Mutational analysis of a minibinder against a PepSY domain-containing protein

The target is a PepSY domain-containing protein from Stappiaceae.

Target sequence: MTHSKTCRSVQTGLLASSILIGTGAVAIAQIQTGDTVGTSVSQIAHKLETSGYDIREIEVKNNRIEVDVLLDGTKLEIKVDPRSGEVIRVEID

Starting binder sequence: GDFRASFRVPRSRRAREFLYDFLGNVLEAARRSKRAARRFFERYRREIRENIEDIRDFIKSPENRRRLLRFLFGDEEEAEEFYREFFGDD

The two are predicted to dock like this:
Amino acid sequence: MTHSKTCRSVQTGLLASSILIGTGAVAIAQIQTGDTVGTSVSQIAHKLETSGYDIREIEVKNNRIEVDVLLDGTKLEIKVDPRSGEVIRVEID
Amino acid sequence: GDFRASFRVPRSRRAREFLYDFLGNVLEAARRSKRAARRFFERYRREIRENIEDIRDFIKSPENRRRLLRFLFGDEEEAEEFYREFFGDD
Repeated sequence: MTHSKTCRSVQTGLLASSILIGTGAVAIAQIQTGDTVGTSVSQIAHKLETSGYDIREIEVKNNRIEVDVLLDGTKLEIKVDPRSGEVIRVEID
Repeated sequence: GDFRASFRVPRSRRAREFLYDFLGNVLEAARRSKRAARRFFERYRREIRENIEDIRDFIKSPENRRRLLRFLFGDEEEAEEFYREFFGDD
């Protein structure tokens, strides 16, 4: 460690990284139907980004939040029920 | 009504962080009360102005911008006032 900053940011980063399982699982964490991702645009976006998705576009509707993402070059659409915060569907574009 | 707003997510981390914080908080506040959305806009007026180019990129359509503001404020006069201040007469 070339820096003496001891615990706050490094410890937070390590806790997030400790969810990793090795071969870059954080980059390929799969969101599936039924998973809880959040009930607001902010919660959903942060959950998807920390799960390795690159978010391209977010559409907010009365009863649905739809997120266009990239995962390893594959275009996907993730549909979320904003009432429950659960993924309704994951589709390949 | 039929609310629908589409947001293009920018590539810059700085702009993404701003978009997620701003729109997430505003939309969440608006679902609770229109006054909360108004307070959020008043509090962040300077930041909105400083990031207006990014906001224009998030929501390119004048129709979508107006729909969002009408949804957030529930008052066409206030939505138009905000629209003119930040987007002009597009």

All structures and binding effects described here are computed rather than measured, and may be mistaken.

Variant 1. Given the binder mutations Ala5→Thr, Arg16→Tyr, Tyr20→Lys and Arg31→His, the variant is expected to fall far short of the template (the best design so far, initially the starting binder). No reliable complex emerges. In the template, Arg16 forms a salt bridge with target Glu49, while Tyr20 hydrogen-bonds to that glutamate and rests on target Ala45, His46 and Ile58. Losing both side chains plausibly unseats the binder's first helix.

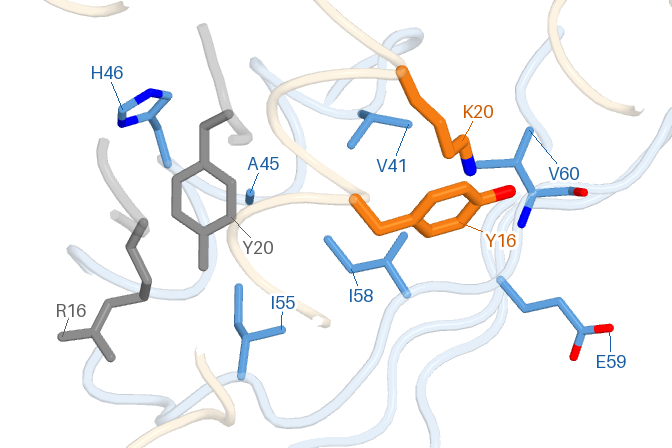
Tyr20→Lys and Arg16→Tyr overlaid on the template's pose near target Ala45, His46 and Ile58, with old side chains gray, new ones orange and target residues blue. Throughout, dashed lines are the polar contacts of just the one model drawn; the text goes by what most predictions agree on, which may be fewer bonds.

Variant 2. Modelling estimates that Arg4→Gly with Gly24→Ser greatly boosts binding. Glycine gives up a salt bridge to target Glu59 but removes a positive charge from beside target Lys61. Where Gly24 only grazed target Val41, serine hydrogen-bonds to target Ser42 and the backbone of both residues. Binder Tyr20 and Asp21 also gain hydrogen bonds to target Ser42, suggesting a better-seated helix. Either mutation may contribute, and both enter the template.

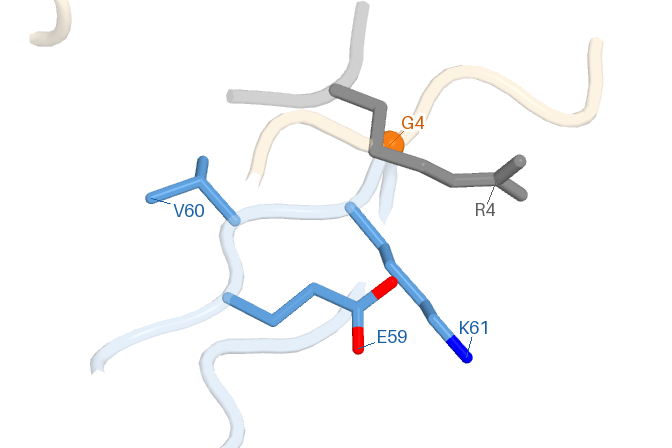
Arg4→Gly beside target Glu59, Val60 and Lys61.

Variant 3. The combination of Asp2→Tyr, Arg8→Lys, Asp21→Pro and Leu27→Ile presumably makes the binder inferior to the template. Positions 2 and 8 remain peripheral, and Ile27 keeps the contact with target Val60. Proline is the likeliest liability, since it forfeits the hydrogen bond from Asp21 to target Ser42 and tends to distort helices.

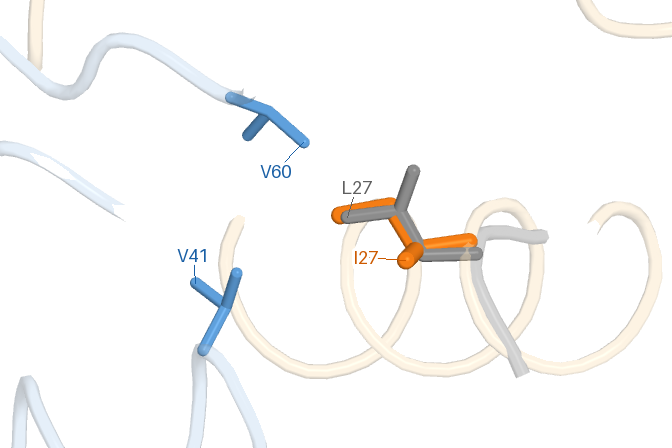
Leu27→Ile near target Val41 and Val60.

Variant 4. The prediction is that Ser6→Arg, Ala15→Ser, Leu68→Phe and Phe71→Tyr together strengthen binding. Ser6, on the binder's strand, offered one hydrogen bond to target Glu57. The longer, positive arginine forms salt bridges with target Glu57, Glu59 and Asp68. This charge match is the probable benefit, as the other positions have little or no target contact. All four mutations are carried forward.

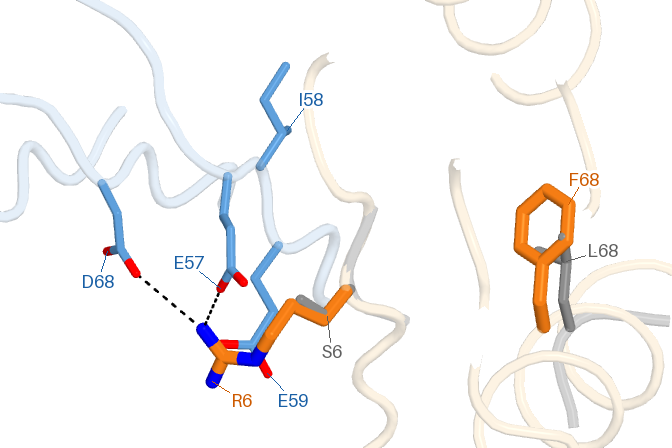
Ser6→Arg and Leu68→Phe, shown with target Glu57, Glu59 and Asp68.

Variant 5. With Gly4→Arg and Ser24→Arg, interaction with the target is predicted to be strongly disfavoured. Arg4 recovers its salt bridge to target Glu59, but Arg24 merely lies against target Ser42, without serine's hydrogen bonds. Binder Tyr20 also loses contacts with target Val41, Ser42 and Ile58, suggesting that the long side chain displaces the helix.

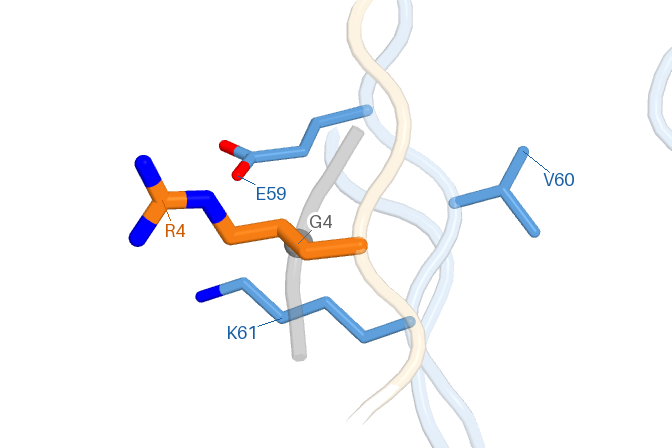
Gly4→Arg next to target Glu59, Val60 and Lys61.

Variant 6. Given Ser24→Tyr and Leu27→Phe, the variant is expected to bind less well than the template. Phe27 still contacts target Val60. Tyr24, however, trades serine's hydrogen bonds for simple packing on target Ser42, and binder Tyr20 and Asp21 lose their bonds to that residue too. The ring appears too bulky for this close approach.

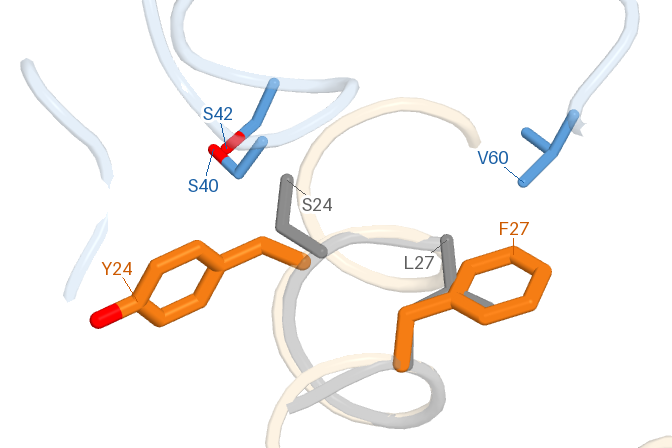
Ser24→Tyr and Leu27→Phe near target Ser40, Ser42 and Val60, with the template overlaid on the variant's pose.

Variant 7. Arg46→Glu with Lys60→Arg is estimated to improve binding. Neither binder position makes a persistent target contact before or after, so the interface does not explain the gain. Both mutations join the template.

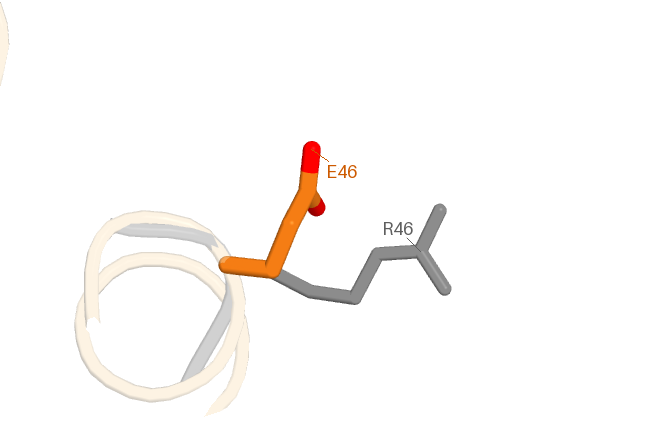
Arg46→Glu, with no target residue near enough to show.

Variant 8. In terms of binding, Leu27→Arg and Tyr71→Ile presumably leave the variant far inferior to the template. Arg27 keeps the contact with target Val60, reaches target Ile65 and hydrogen-bonds to the backbone of target Lys61 and Asn62. These additions may not repay the cost of placing a charge against hydrophobic side chains. Ile71 also loses the contact that Tyr71 makes with target Asn62 in the current template.

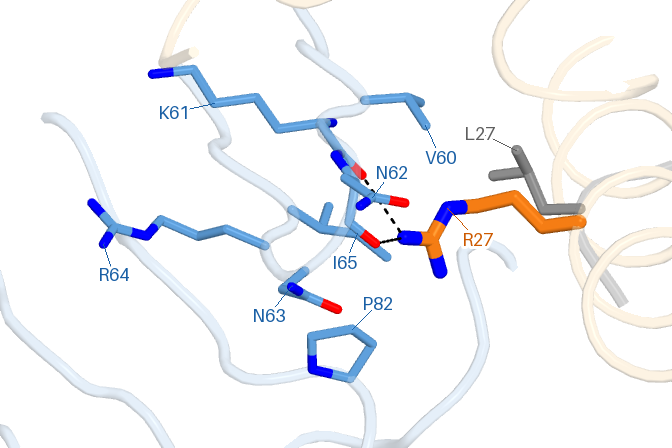
Leu27→Arg among target Val60, Lys61, Asn62 and Ile65.

Variant 9. The expectation is that Ala5→Leu, Tyr20→Arg, Asp21→Gln and Leu23→Val sharply weaken binding. The variant has no dependable docked structure. In the template, Tyr20 spans target Val41, Ser42, Ala45, Glu49 and Ile58, a largely nonpolar surface that probably suits a ring better than a flexible cation. Asp21 at target Ser42 and Leu23 at target Val41 change too, so no single cause can be assigned.

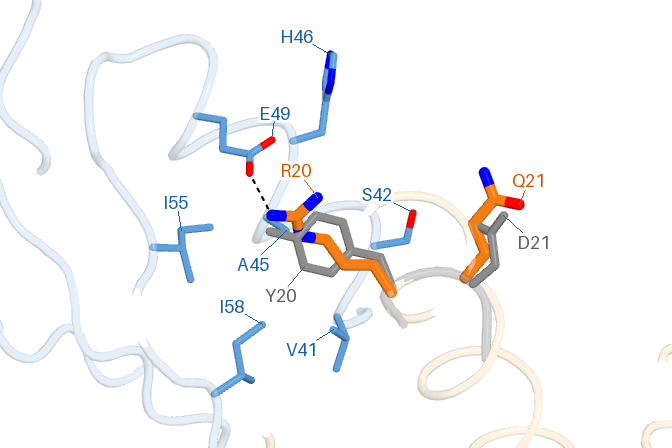
Tyr20→Arg and Asp21→Gln with target Val41, Ser42, Ala45, Glu49 and Ile58.

Variant 10. Under Asp57→Asn and Asn64→Ser, interaction with the target is predicted to be essentially unaffected. Both binder positions lie away from the interface. Binder Phe3 gains a contact with target Lys61, while Tyr71 loses its contact with target Asn62. The template is retained.

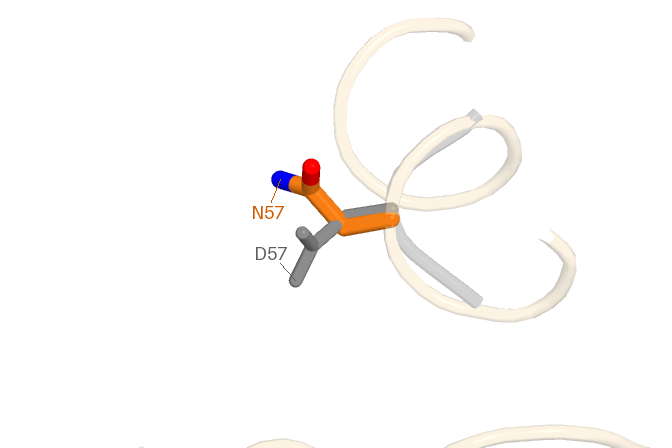
Asp57→Asn, with no target residue in range.

Variant 11. Given Asp2→Gln, Phe7→Asp, Ser24→Tyr and Tyr71→Ser, the variant is expected to fall well below the template in binding. Its placement on the target is unresolved. Phe7 normally pairs its backbone with target Ile58 and covers target Val60, a greasy surface ill suited to aspartate. Removing the Ser24 hydroxyl from beside target Ser42, and the Tyr71 ring from target Asn62, may compound the loss.

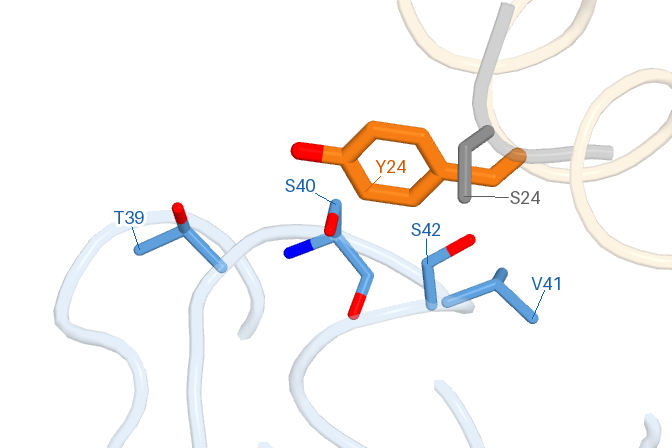
Ser24→Tyr overlaid on the template's pose beside target Ser40, Val41 and Ser42.

Variant 12. Modelling estimates that Ala5→Val with Phe7→Met greatly diminishes binding. Both residues keep their backbone hydrogen bonds, to target Val60 and Ile58 respectively, but methionine loses the packing of Phe7 on target Val60. Strand pairing alone thus seems insufficient, although crowding by the branched Val5 cannot be excluded.

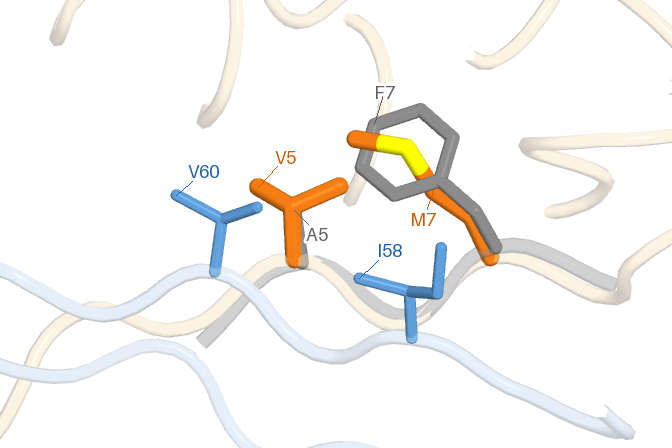
Phe7→Met and Ala5→Val opposite target Ile58 and Val60.

Variant 13. Arg16→Glu and Leu23→Phe presumably make the binder much poorer than the template. No trustworthy binding mode is found. Glutamate would replace the salt bridge to target Glu49 with repulsion, and phenylalanine may not fit where Leu23 meets target Val41.

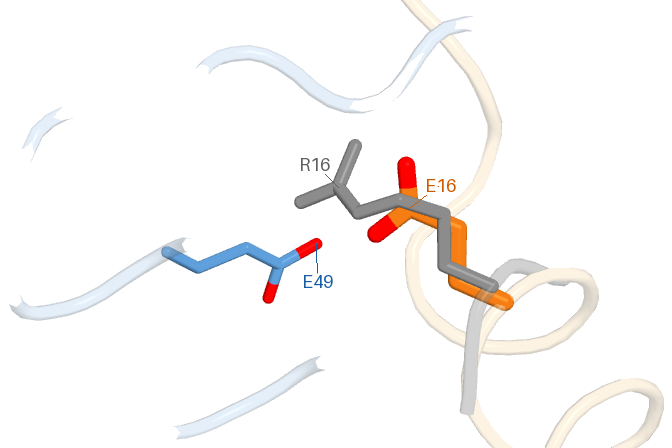
Arg16→Glu overlaid on the template's pose near target Glu49.

Variant 14. The prediction is that Arg16→Tyr, Tyr20→Phe, Asp21→Ser and Leu23→Phe severely weaken binding. The docking is again uncertain. Phe20 retains a ring but lacks the hydroxyl, and Tyr16 lacks the charge, so both template links to target Glu49 are probably lost. The residues facing target Ser42 and Val41 change as well.

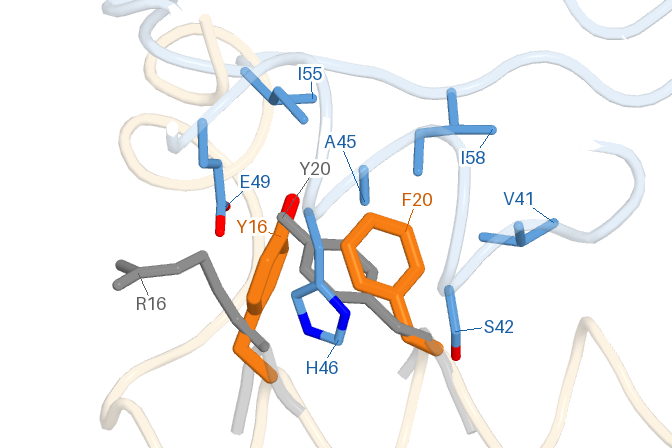
Tyr20→Phe and Arg16→Tyr overlaid on the template's pose near target Ala45, Glu49 and Ile58.

Variant 15. With Val9→Leu and Leu23→Ile, interaction with the target is expected to be heavily disfavoured. These conservative exchanges yield no convincing complex. Val9 nestles against target Ile55 through Ile58 and pairs its backbone with target Arg56, while Leu23 touches target Val41. One or both sites apparently depend on side-chain shape as well as hydrophobicity.

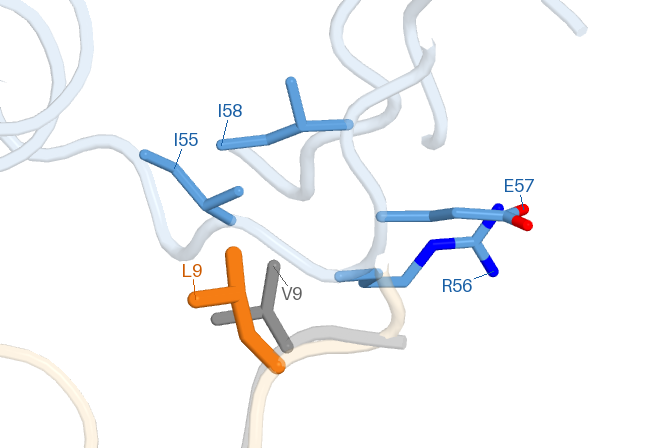
Val9→Leu alongside target Ile55, Arg56, Glu57 and Ile58.

Variant 16. Given Gly4→Met and Ser24→Phe, the variant is expected to trail the template by a wide margin. Met4 adds a backbone hydrogen bond to target Val60 and contacts with target Lys61 and Asn62. Phe24, however, rests on target Ser40 without serine's hydrogen bonds, and binder Asp21, Leu23 and Tyr71 all lose contacts. Bulk at position 24 again seems to shift the helix.

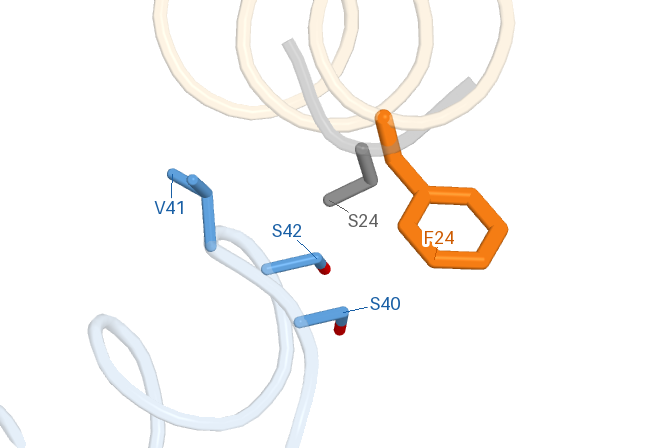
Ser24→Phe beside target Ser40, Val41 and Ser42.

Variant 17. Gly4→Arg and Ser24→Gly, which restore the starting residues, are estimated to reduce binding greatly. Arg4 sits against the like-charged target Lys61 with no compensating salt bridge. Gly24 loses the bonds to target Val41 and Ser42, and binder Asp21 releases target Ser42. Small size alone therefore seems inadequate at position 24, though the two effects are not separated.

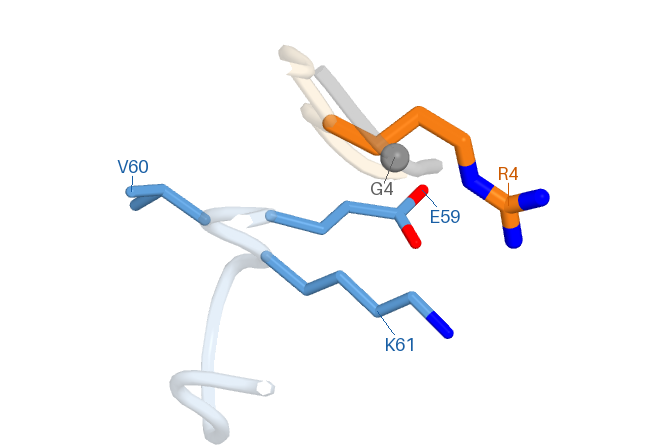
Gly4→Arg near target Glu59, Val60 and Lys61.

Variant 18. Gly1→Ser with Arg16→Thr presumably makes the binder far inferior to the template. Ser1 only brushes target Asn62, whereas the short, neutral Thr16 abandons the salt bridge to target Glu49, and binder Val9 loses contact with target Glu57. The missing salt bridge is the likelier cause, consistent with the other replacements of Arg16.

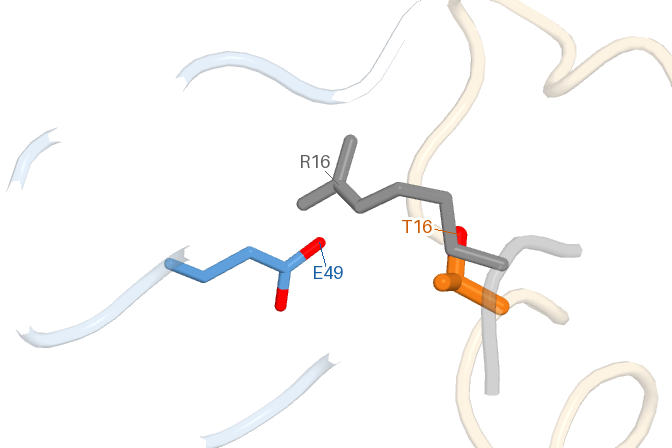
Arg16→Thr near target Glu49.

The best design overall is variant 7, which is predicted to bind far better than the starting binder and has a confidently modelled interface. It carries Arg4→Gly, Ser6→Arg, Ala15→Ser, Gly24→Ser, Arg46→Glu, Lys60→Arg, Leu68→Phe and Phe71→Tyr.

Final binder sequence: GDFGARFRVPRSRRSREFLYDFLSNVLEAARRSKRAARRFFERYREEIRENIEDIRDFIRSPENRRRFLRYLFGDEEEAEEFYREFFGDD

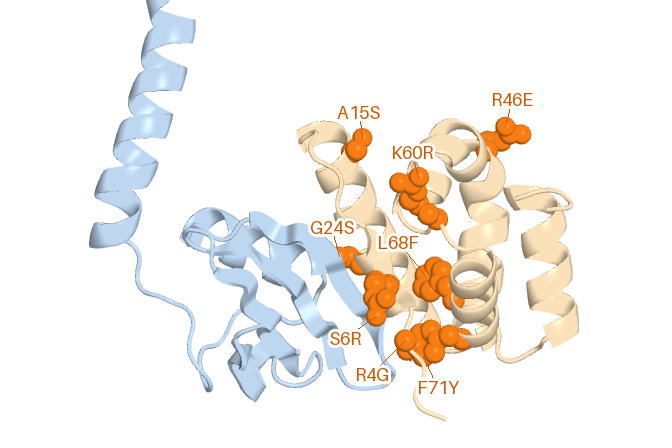
The final complex, with the target pale blue, the binder pale orange and side chains that differ from the start as orange spheres.

The predictions favour a binder that grips this target with a strand and a helix, although mutations were always combined and individual roles remain inferences. Binder Ala5, Phe7 and Val9 pair their backbones with target Val60, Ile58 and Arg56. The preferred side chains are small at position 5, aromatic at 7 and compact and hydrophobic at 9, with arginine at 6 to meet target Glu57 and Glu59.

On the helix, the predictions favour Arg16 and Tyr20 for target Glu49, with the tyrosine ring also covering target Val41, Ala45 and Ile58. Target Ser42 is best served by short hydrogen-bonding partners, Asp21 and Ser24, and target Val41 and Val60 by leucines at binder positions 23 and 27. They weigh against bulk or glycine at binder position 24, proline at 21, arginine at 4 beside target Lys61, charges at 7, 20 or 27, and loss of the positive charge at 16.